Q: How does a nanobody grip a helical surface where greasy leucine, methionine and phenylalanine side chains lie among charged and polar ones? The target is the flagellar protein FliJ from Latilactobacillus fuchuensis.

Target sequence: MVTSQREALRTKQAVLEADYRQSKRLMVAMADQVQFEKRQNATDLEALYQRYHYVMQAVAVDVDHTSLMNQLATTRNEIDQLLNHHQSAIKEQIESNEAQYRKTQQNLLEK

Starting nanobody, numbered sequentially rather than by an antibody scheme: QVQLVESGGGLVQAGDSLRLSCAASGRTFSTYLMGWFRQALGKEREFVAVIVGDDGKTYYTDSVKGRFTISRDNAKNTVYLQMNSLKPEDTAVYYCARIDLLLTPPSNGLSMFAYWGQGTQVTVSS

Here is the predicted structure of the unmutated complex.
Amino acid sequence: MVTSQREALRTKQAVLEADYRQSKRLMVAMADQVQFEKRQNATDLEALYQRYHYVMQAVAVDVDHTSLMNQLATTRNEIDQLLNHHQSAIKEQIESNEAQYRKTQQNLLEK
Amino acid sequence: QVQLVESGGGLVQAGDSLRLSCAASGRTFSTYLMGWFRQALGKEREFVAVIVGDDGKTYYTDSVKGRFTISRDNAKNTVYLQMNSLKPEDTAVYYCARIDLLLTPPSNGLSMFAYWGQGTQVTVSS
């Protein structure tokens, strides 16, 4: 029956849209998590840097700290680069999922 | 190791409220993306609510928005799901999850990895 086929099509469309919206909402939450981790990395390393200077002023004045400071900066940059990669990967997945959703929806309507 | 234990499920009437709890052993929850998922009989597991670390920003699936609230008590290392105005369609096993982002090294995209609890049954009769 044509009416039953139209009801089945609307049900499939509703399921596809709900699944897409749910997936996107979760990926947006994951992007927010990465942003939190980026802020936390910057804050943690700044706090570590300040505590290091406090301790070293109390214990030794003549110690050359250049090598340790360079290692801390390198570590901060490496962590930040990893988190930037995560952020880009989430963005690409959101875009890919949107493109796949549009294609699947269009194919369903053309039948 | 991370162990997640859900509690608070049960049989209730439509319109009732329940509060689910997810207690973790081990390290604190405060920095992780935590969430509740549910699986109804014969269906795939679906996201219900998630809470982002630190700021506690929350996201909900459409069918529970305005009725369910996710929250976190960092001192107790516990995540909650307050479920109000329950409907028969909310009947499912509810799972707590800690969601970790994993990147696979050889140029693959994002992978999501989750630690799951064993689940707690919520049944809403009409």
């Amino acid at each position: 029956m044509v009416t039953s086929q139209r009801e089945a099509l609307r049900t499939k469309q509703a399921v596809l849209e709900a699944d897409y919206r749910q997936s996107k909402r979760l990926m947006v939450a994951m992007a927010d998590q990465v942003q939190f981790e980026k802020r936390q990395n910057a804050t943690d390393l700044e706090a570590l840097y300040q505590r290091y200077h406090y301790v070293m002023q109390a214990v030794a004045v003549d110690v050359d700290h250049t090598s340790l400071m360079n290692q801390l900066a390198t570590t901060r940059n490496e962590i930040d680069q990893l988190l930037n990669h995560h952020q880009s990967a989430i963005k690409e997945q959101i875009e890919s999922n949107e493109a796949q959703y549009r294609k699947t929806q269009q194919n369903l309507l053309e039948k | 190791q991370v162990q997640l234990v859900e509690s608070g499920g049960g049989l209730v009437q439509a319109g009732d409220s329940l509060r689910l709890s997810c207690a973790a052993s081990g390290r604190t929850f405060s920095t992780y993306l935590m969430g509740w998922f549910r699986q109804a009989l014969g269906k795939e597991r679906e996201f219900v609510a998630v809470i982002v670390g630190d700021d506690g920003k929350t996201y909900y699936t459409d069918s529970v928005k305005g009725r369910f609230t996710i929250s976190r008590d960092n001192a107790k290392n516990t995540v909650y799901l307050q479920m109000n105005s329950l409907k028969p369609e909310d009947t499912a096993v509810y799972y707590c999850a800690r969601i970790d982002l994993l990147l696979t090294p050889p140029s693959n995209g994002l992978s999501m990895f989750a630690y799951w609890g064993q689940g707690t049954q919520v049944t809403v009769s009409s």

A: It has to cover the nonpolar groups while giving the polar ones partners. At the start, the binder's CDR1 and CDR2 loops lie along target residues 28 to 39, its framework meets target R21, Q22, R25 and L26, and CDR3 reaches across to target H85, H86 and I90. All structures and binding effects here come from a prediction model, with none measured in a laboratory. Each design is made from, and compared with, the best one so far, called the parent.

Q: Binder D54 in CDR2 rests on target F36, while in CDR3, L103 touches target H85 and H86, and L110 target I90. What do D54F, L103Y and L110Y do?

A: They are predicted to impair binding severely, and the model cannot place the nanobody reliably. Three new aromatic rings may be too much bulk.

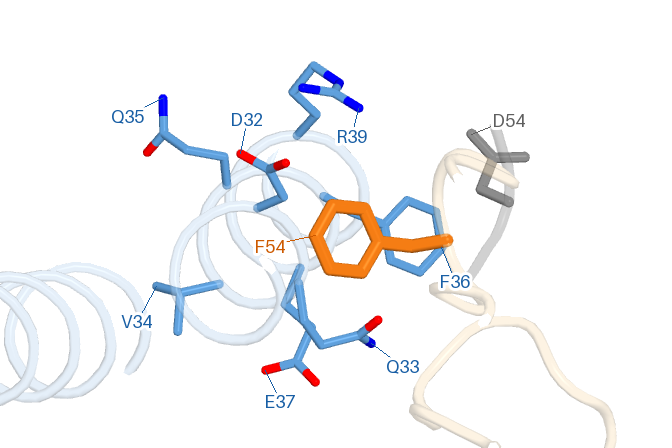
D54F laid onto the parent's pose near target Q33, F36 and R39, with the old side chain gray, the new one orange and target residues blue. In every panel, a dashed line is a polar contact in that particular model; the discussion ignores those that don't recur across predictions.

Q: Next come V50W, D54T and Y59F in CDR2. V50 grazes target L26 and A29, D54 meets F36, and Y59 lies on V28, A29 and D32, hydrogen-bonding to the last.

A: This design is far inferior by the score, with no dependable pose. Phenylalanine lacks tyrosine's hydroxyl, and tryptophan may crowd the helix, but their effects cannot be separated.

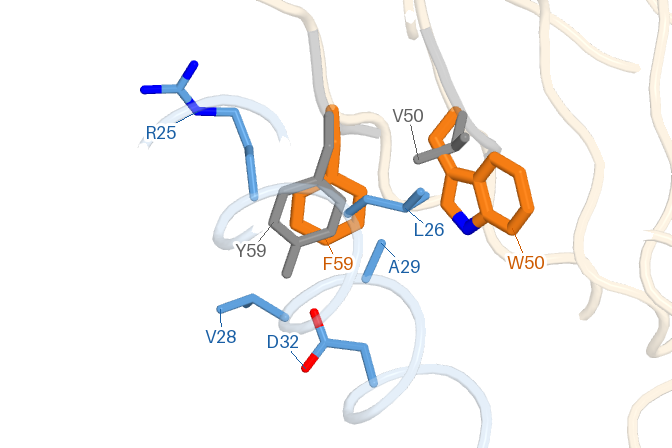
Y59F and V50W laid onto the parent's pose beside target L26, A29 and D32.

Q: What about V50M, G109I and M112F? V50 is a marginal contact, and in CDR3, G109 has no steady partner while M112 touches target L26.

A: By the model, this nanobody is much less likely to bind, and its placement is uncertain. All three side chains grow, perhaps beyond the room available.

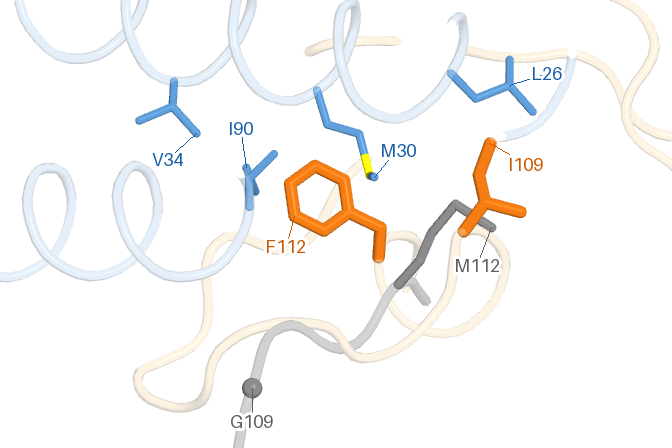
M112F and G109I with target L26, M30 and I90.

Q: L33 in CDR1 sits against target A29, M30 and Q33. Suppose L33Y joins L103F, beside the target histidines, and G109P, at the unengaged glycine.

A: Binding is predicted to be heavily impaired, and no trustworthy complex emerges. A ring may fit poorly in the leucine's place, though any of the three could be responsible.

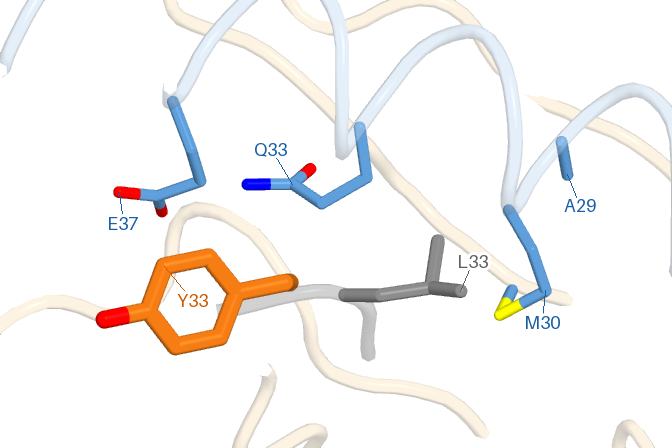
L33Y with target A29, M30 and Q33.

Q: And L103S with L110I, replacing the leucines that touch target H85, H86 and I90?

A: This pair is predicted to improve binding, and the design becomes the parent. S103 has no steady contact, and I110 only brushes target M30. Framework F47 moves from target Q22 to L26 and T61 gains a hydrogen bond to Q22, while D55 loses its salt bridge to R39. The new side chains contribute so little directly that the benefit may come from CDR3 settling differently.

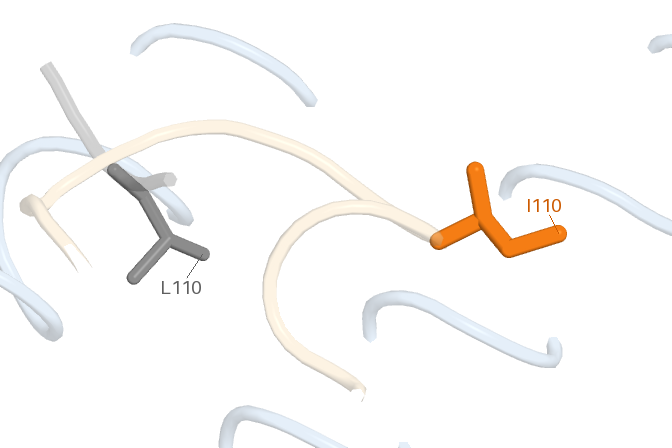
L110I, with the old binder laid onto the new pose and no target residue close enough to draw.

Q: In this parent, P106 touches target H85, G109 grazes M30, and M112 lies against M30, H86 and I90. How do P106S, G109P and M112Y fare?

A: The result is inferior by the score. P109 meets target L26, M27 and M30, but S106 has no steady partner and Y112 misses I90. Binder T104 and N108 also lose hydrogen bonds, and such losses may outweigh the loop's new contacts.

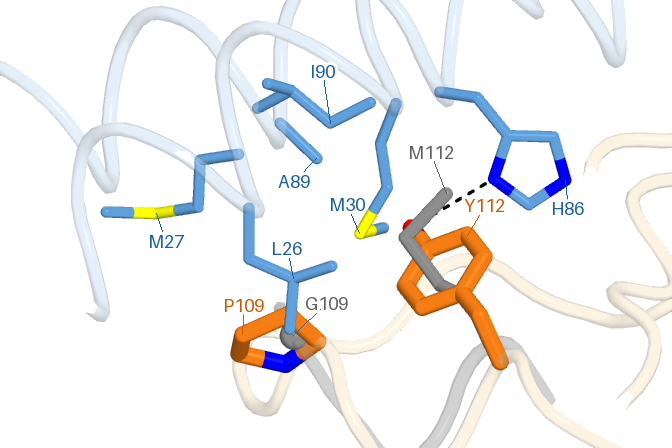
M112Y and G109P among target L26, M27, M30 and H86.

Q: V52 in CDR2 nestles against target A29, D32 and Q33. What happens with V52Y plus P106S, which removes the proline beside target H85?

A: The design is far less likely to bind, by the model, which finds no convincing pose. Valine sits close against the helix, where tyrosine plausibly cannot fit.

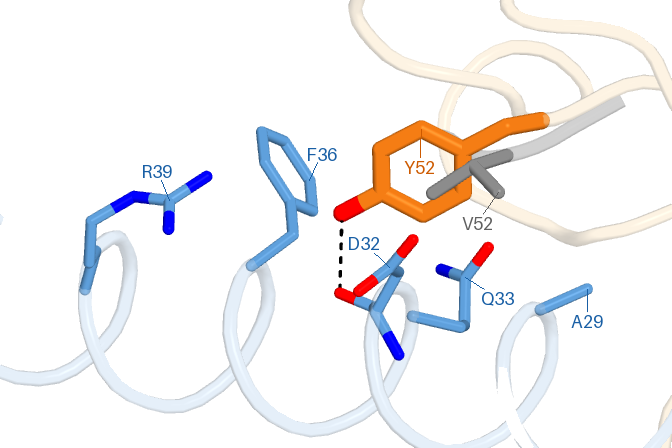
V52Y with target A29, D32 and Q33.

Q: K57 in CDR2 forms a salt bridge with target D32. How about K57E together with M112F, at the methionine touching target M30, H86 and I90?

A: A large impairment of binding is predicted, with the pose unresolved. Glutamate would put a negative charge beside an aspartate, although the ring at 112 may share the blame.

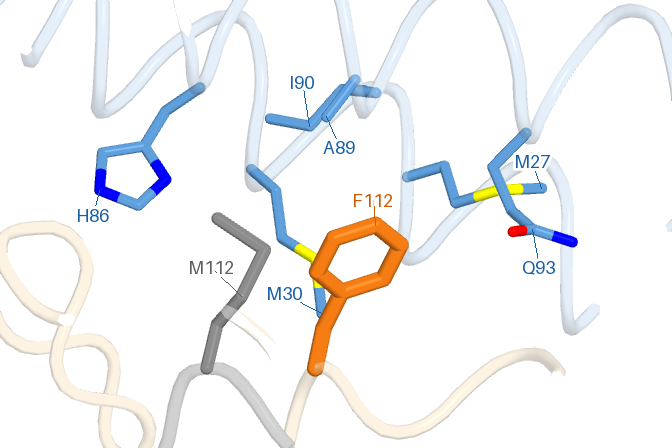
M112F with target M30, H86 and I90.

Q: Consider I99P, P106S and G109P, all in CDR3. I99 touches target Q33, P106 touches H85, and G109 skims M30.

A: By the model, this design is more likely to bind, so it is the new parent. P109 lies against target S23, L26 and M27, S106 brushes M27, Q93 and N97, and P99 makes no steady contact. Binder S30 gains a hydrogen bond to target E37, and L33 regains M30. Proline restricts the backbone and may hold the loop in a useful shape. P106S and G109P scored poorly alongside M112Y, so their company evidently matters.

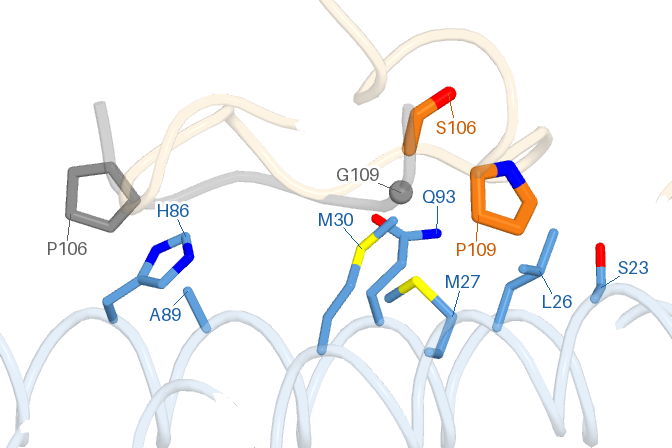
G109P and P106S with target S23, L26, M27 and Q93.

Q: Now S30A, L33F and P105G. S30 bonds to target E37, L33 covers A29, M30 and Q33, and P105 in CDR3 contacts H86, A89, I90 and Q93.

A: That combination is markedly inferior by the score. A30 cannot supply the hydroxyl, and G105 has no steady contact. F33 keeps the same neighbors, but its backbone bond to target Q33 goes, as does that of binder T31. Both CDR1 and CDR3 appear to loosen.

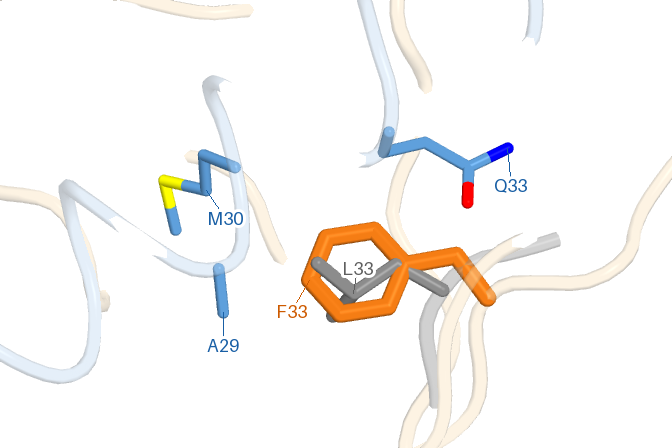
L33F against target A29, M30 and Q33.

Q: What of S30N, G53F and P105I? S30 and P105 have those same partners, and G53 in CDR2 bonds to target Q33 through its backbone.

A: They are predicted to impair binding. I105 keeps the proline's contacts, and F53 keeps its bond while reaching target F36. However, N30 lets go of E37, and binder T31 loses both Q33 and F36, possibly displaced by the new ring.

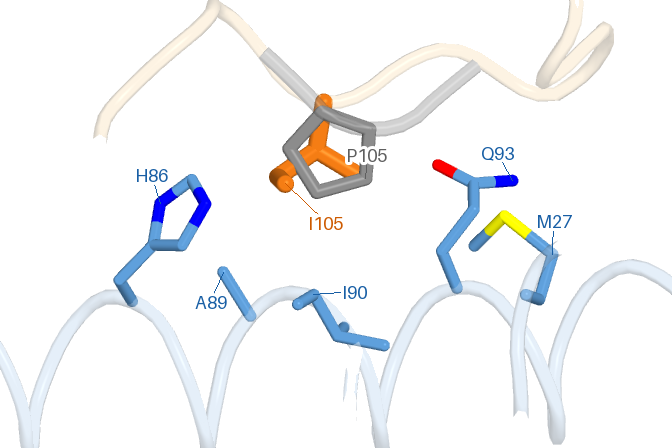
P105I with target H86, A89, I90 and Q93.

Q: Take S30R, at the serine bonded to target E37, with S106I, at the one lightly touching M27, Q93 and N97.

A: This design is less likely to bind, by the model. R30 forms salt bridges with target E37 and D44, and I106 meets A89, I90 and Q93. Yet binder L101 trades E37 and L83 for M30 and Q33, and P105 leaves H86. The attractive new contacts may come at the cost of CDR3's seating.

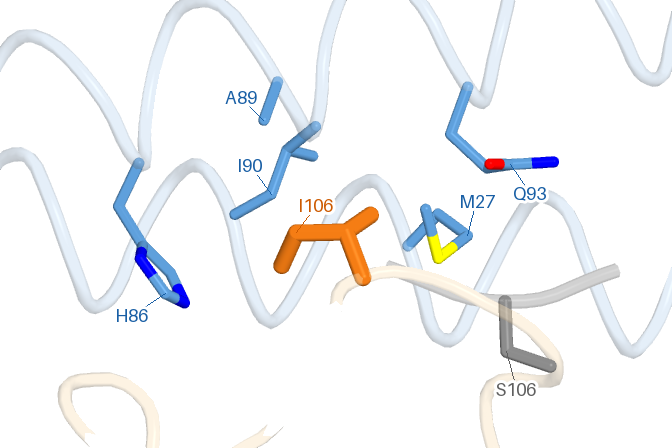
S106I near target A89, I90 and Q93, with the old binder laid onto the new pose.

Q: Y59 covers target V28 and A29 and bonds to D32, while I110 just reaches L26. What follows from Y59V and I110V?

A: The pair is inferior by the score. V110 still grazes target L26, but V59 touches only R25, and binder L101 shifts again. Losing tyrosine's ring and hydroxyl is the likeliest cost.

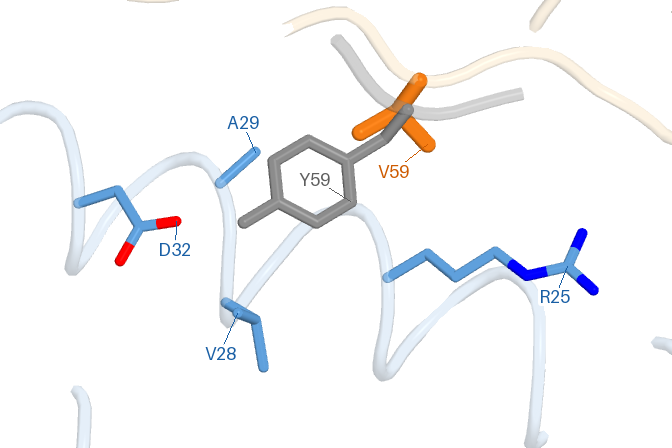
Y59V with target R25, V28, A29 and D32.

Q: And V50S, L101N and P109Q? V50 skims target L26 and A29, L101 touches E37 and L83 with a backbone bond to H86, and P109 covers S23, L26 and M27.

A: Binding is predicted to be greatly impaired, and the model settles on no reliable arrangement. Three nonpolar side chains turn polar, which probably suits the target's leucines and methionines poorly.

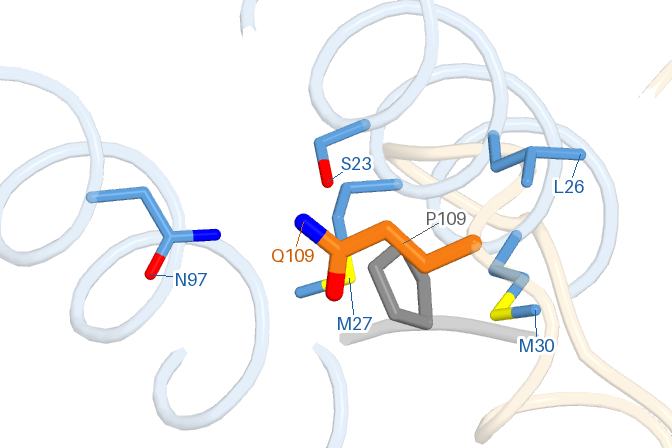
P109Q laid onto the parent's pose near target S23, L26 and M27.

Q: How about V50N, at that lightly engaged valine, with L102G, where a CDR3 leucine leans on target H86?

A: By the model, the nanobody is less likely to bind. N50 contacts target A29, but G102 hardly reaches H86, binder L101 leaves E37 and L83, and S30 loses its hydrogen bond. Glycine may leave the loop too mobile.

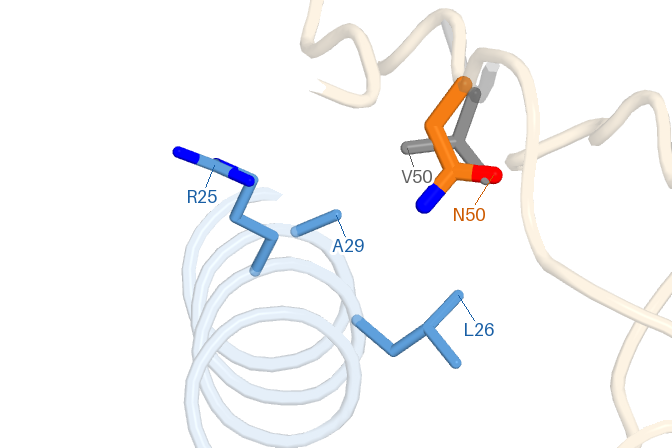
V50N with target R25, L26 and A29.

Q: What do L33Y and P109L give? L33 lies on target A29, M30 and Q33, with a backbone bond to Q33, and P109 on S23, L26 and M27.

A: A design far inferior by the score, in a shifted pose. Y33 keeps target M30 and bonds to H86, while L109 meets L26 and M30. Binder T31 and D54 both lose target F36, suggesting that the larger side chains push the nanobody out of register.

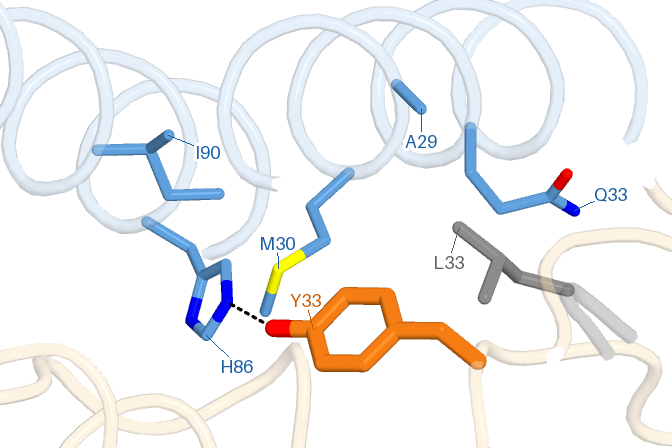
L33Y with target A29, M30, Q33 and H86.

Q: In CDR1, T31 touches target F36 and bonds through its backbone to Q33, Y32 grazes Q33, and L33 holds its usual place. What about T31I, Y32H and L33I?

A: They are predicted to impair binding sharply, leaving no credible pose. Three adjacent replacements may distort the backbone that engages target Q33.

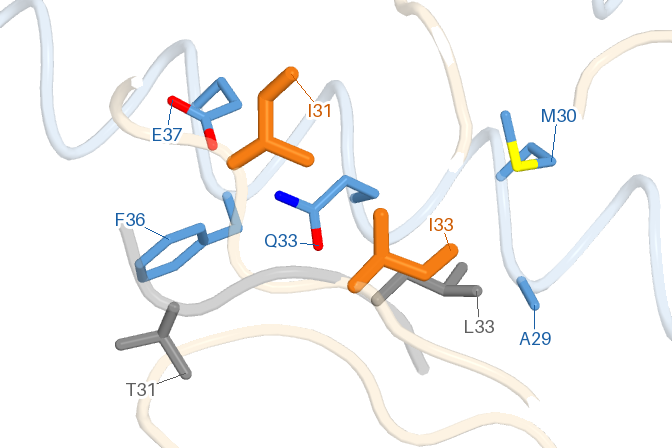
L33I and T31I with target A29, M30, Q33 and F36.

Q: Suppose T31I comes with D54N and P109L. T31 and D54 both touch target F36, and P109 lies on S23, L26 and M27.

A: This one is much less likely to bind, by the model, and its position is undetermined. Both designs carrying T31I behave this way, as well as both with P109L scoring poorly, but neither replacement is isolated.

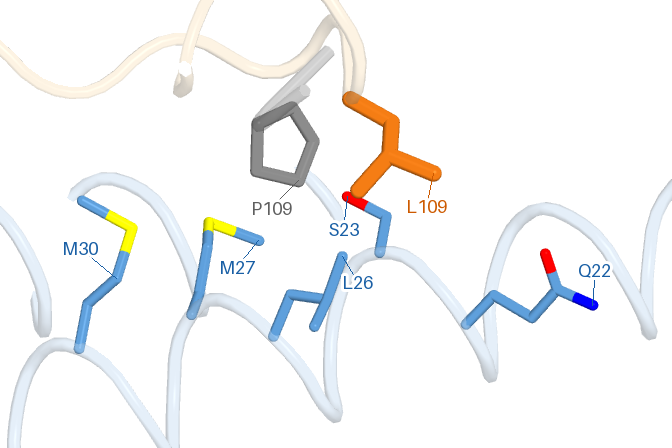
P109L with target S23, L26, M27 and M30.

Q: And L33I with L101I, swapping isomers at the leucines that touch target A29, M30 and Q33, and E37, L83 and H86, respectively?

A: The design is inferior by the score. I33 keeps all its contacts, whereas I101 retains target E37 but loses L83 and the bond to H86. Branching closer to the backbone may fit position 101 less well.

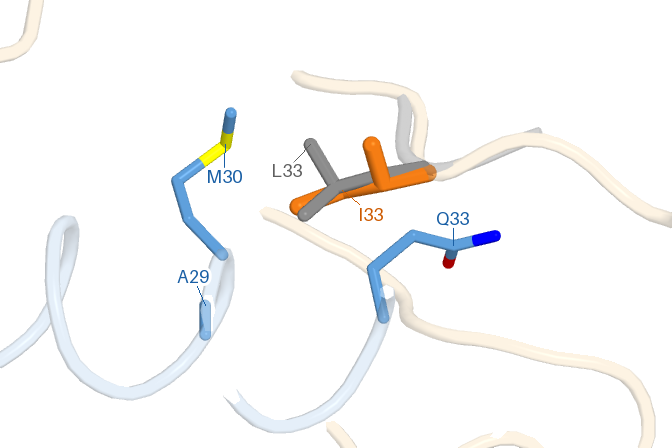
L33I against target A29, M30 and Q33.

Q: Which design is best overall?

A: The one carrying I99P, L103S, P106S, G109P and L110I, all in CDR3. It is far superior to the start by the score, and its predicted interface is confident.

Its sequence: QVQLVESGGGLVQAGDSLRLSCAASGRTFSTYLMGWFRQALGKEREFVAVIVGDDGKTYYTDSVKGRFTISRDNAKNTVYLQMNSLKPEDTAVYYCARPDLLSTPSSNPISMFAYWGQGTQVTVSS

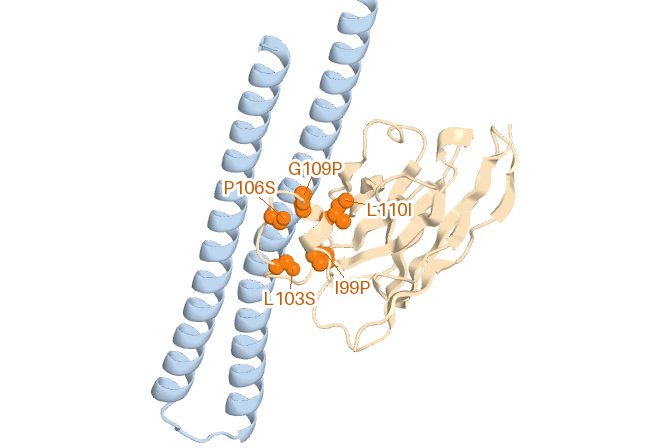
The whole final complex, with the target pale blue, the binder pale orange and side chains that differ from the start as orange spheres.

Q: What does this target want from a binder?

A: The predictions favor compact nonpolar side chains against the helix: binder L33 and V52 around target A29 and Q33, with P109, M112 and framework F37 and F47 over the patch around target L26, M27 and M30. Binder L101, L102 and P105 hold the other helical stretch, from target L83 to Q93.

They also favor matched polar partners. Binder T31, L33 and G53 make backbone bonds to target Q33, S30 bonds to E37, and Y59 and K57 engage D32. Binder D55 pairs with target R39, and D62 with R21 and R25.

Since the replacements come in groups, the cautions are inferences. The predictions argue against aromatic rings at binder 33, 52 and 112, a negative charge at 57, loss of the tyrosine at 59, and glycine in place of the contacts at 102 and 105. Above all, they disfavor new contacts that unseat the surrounding loops.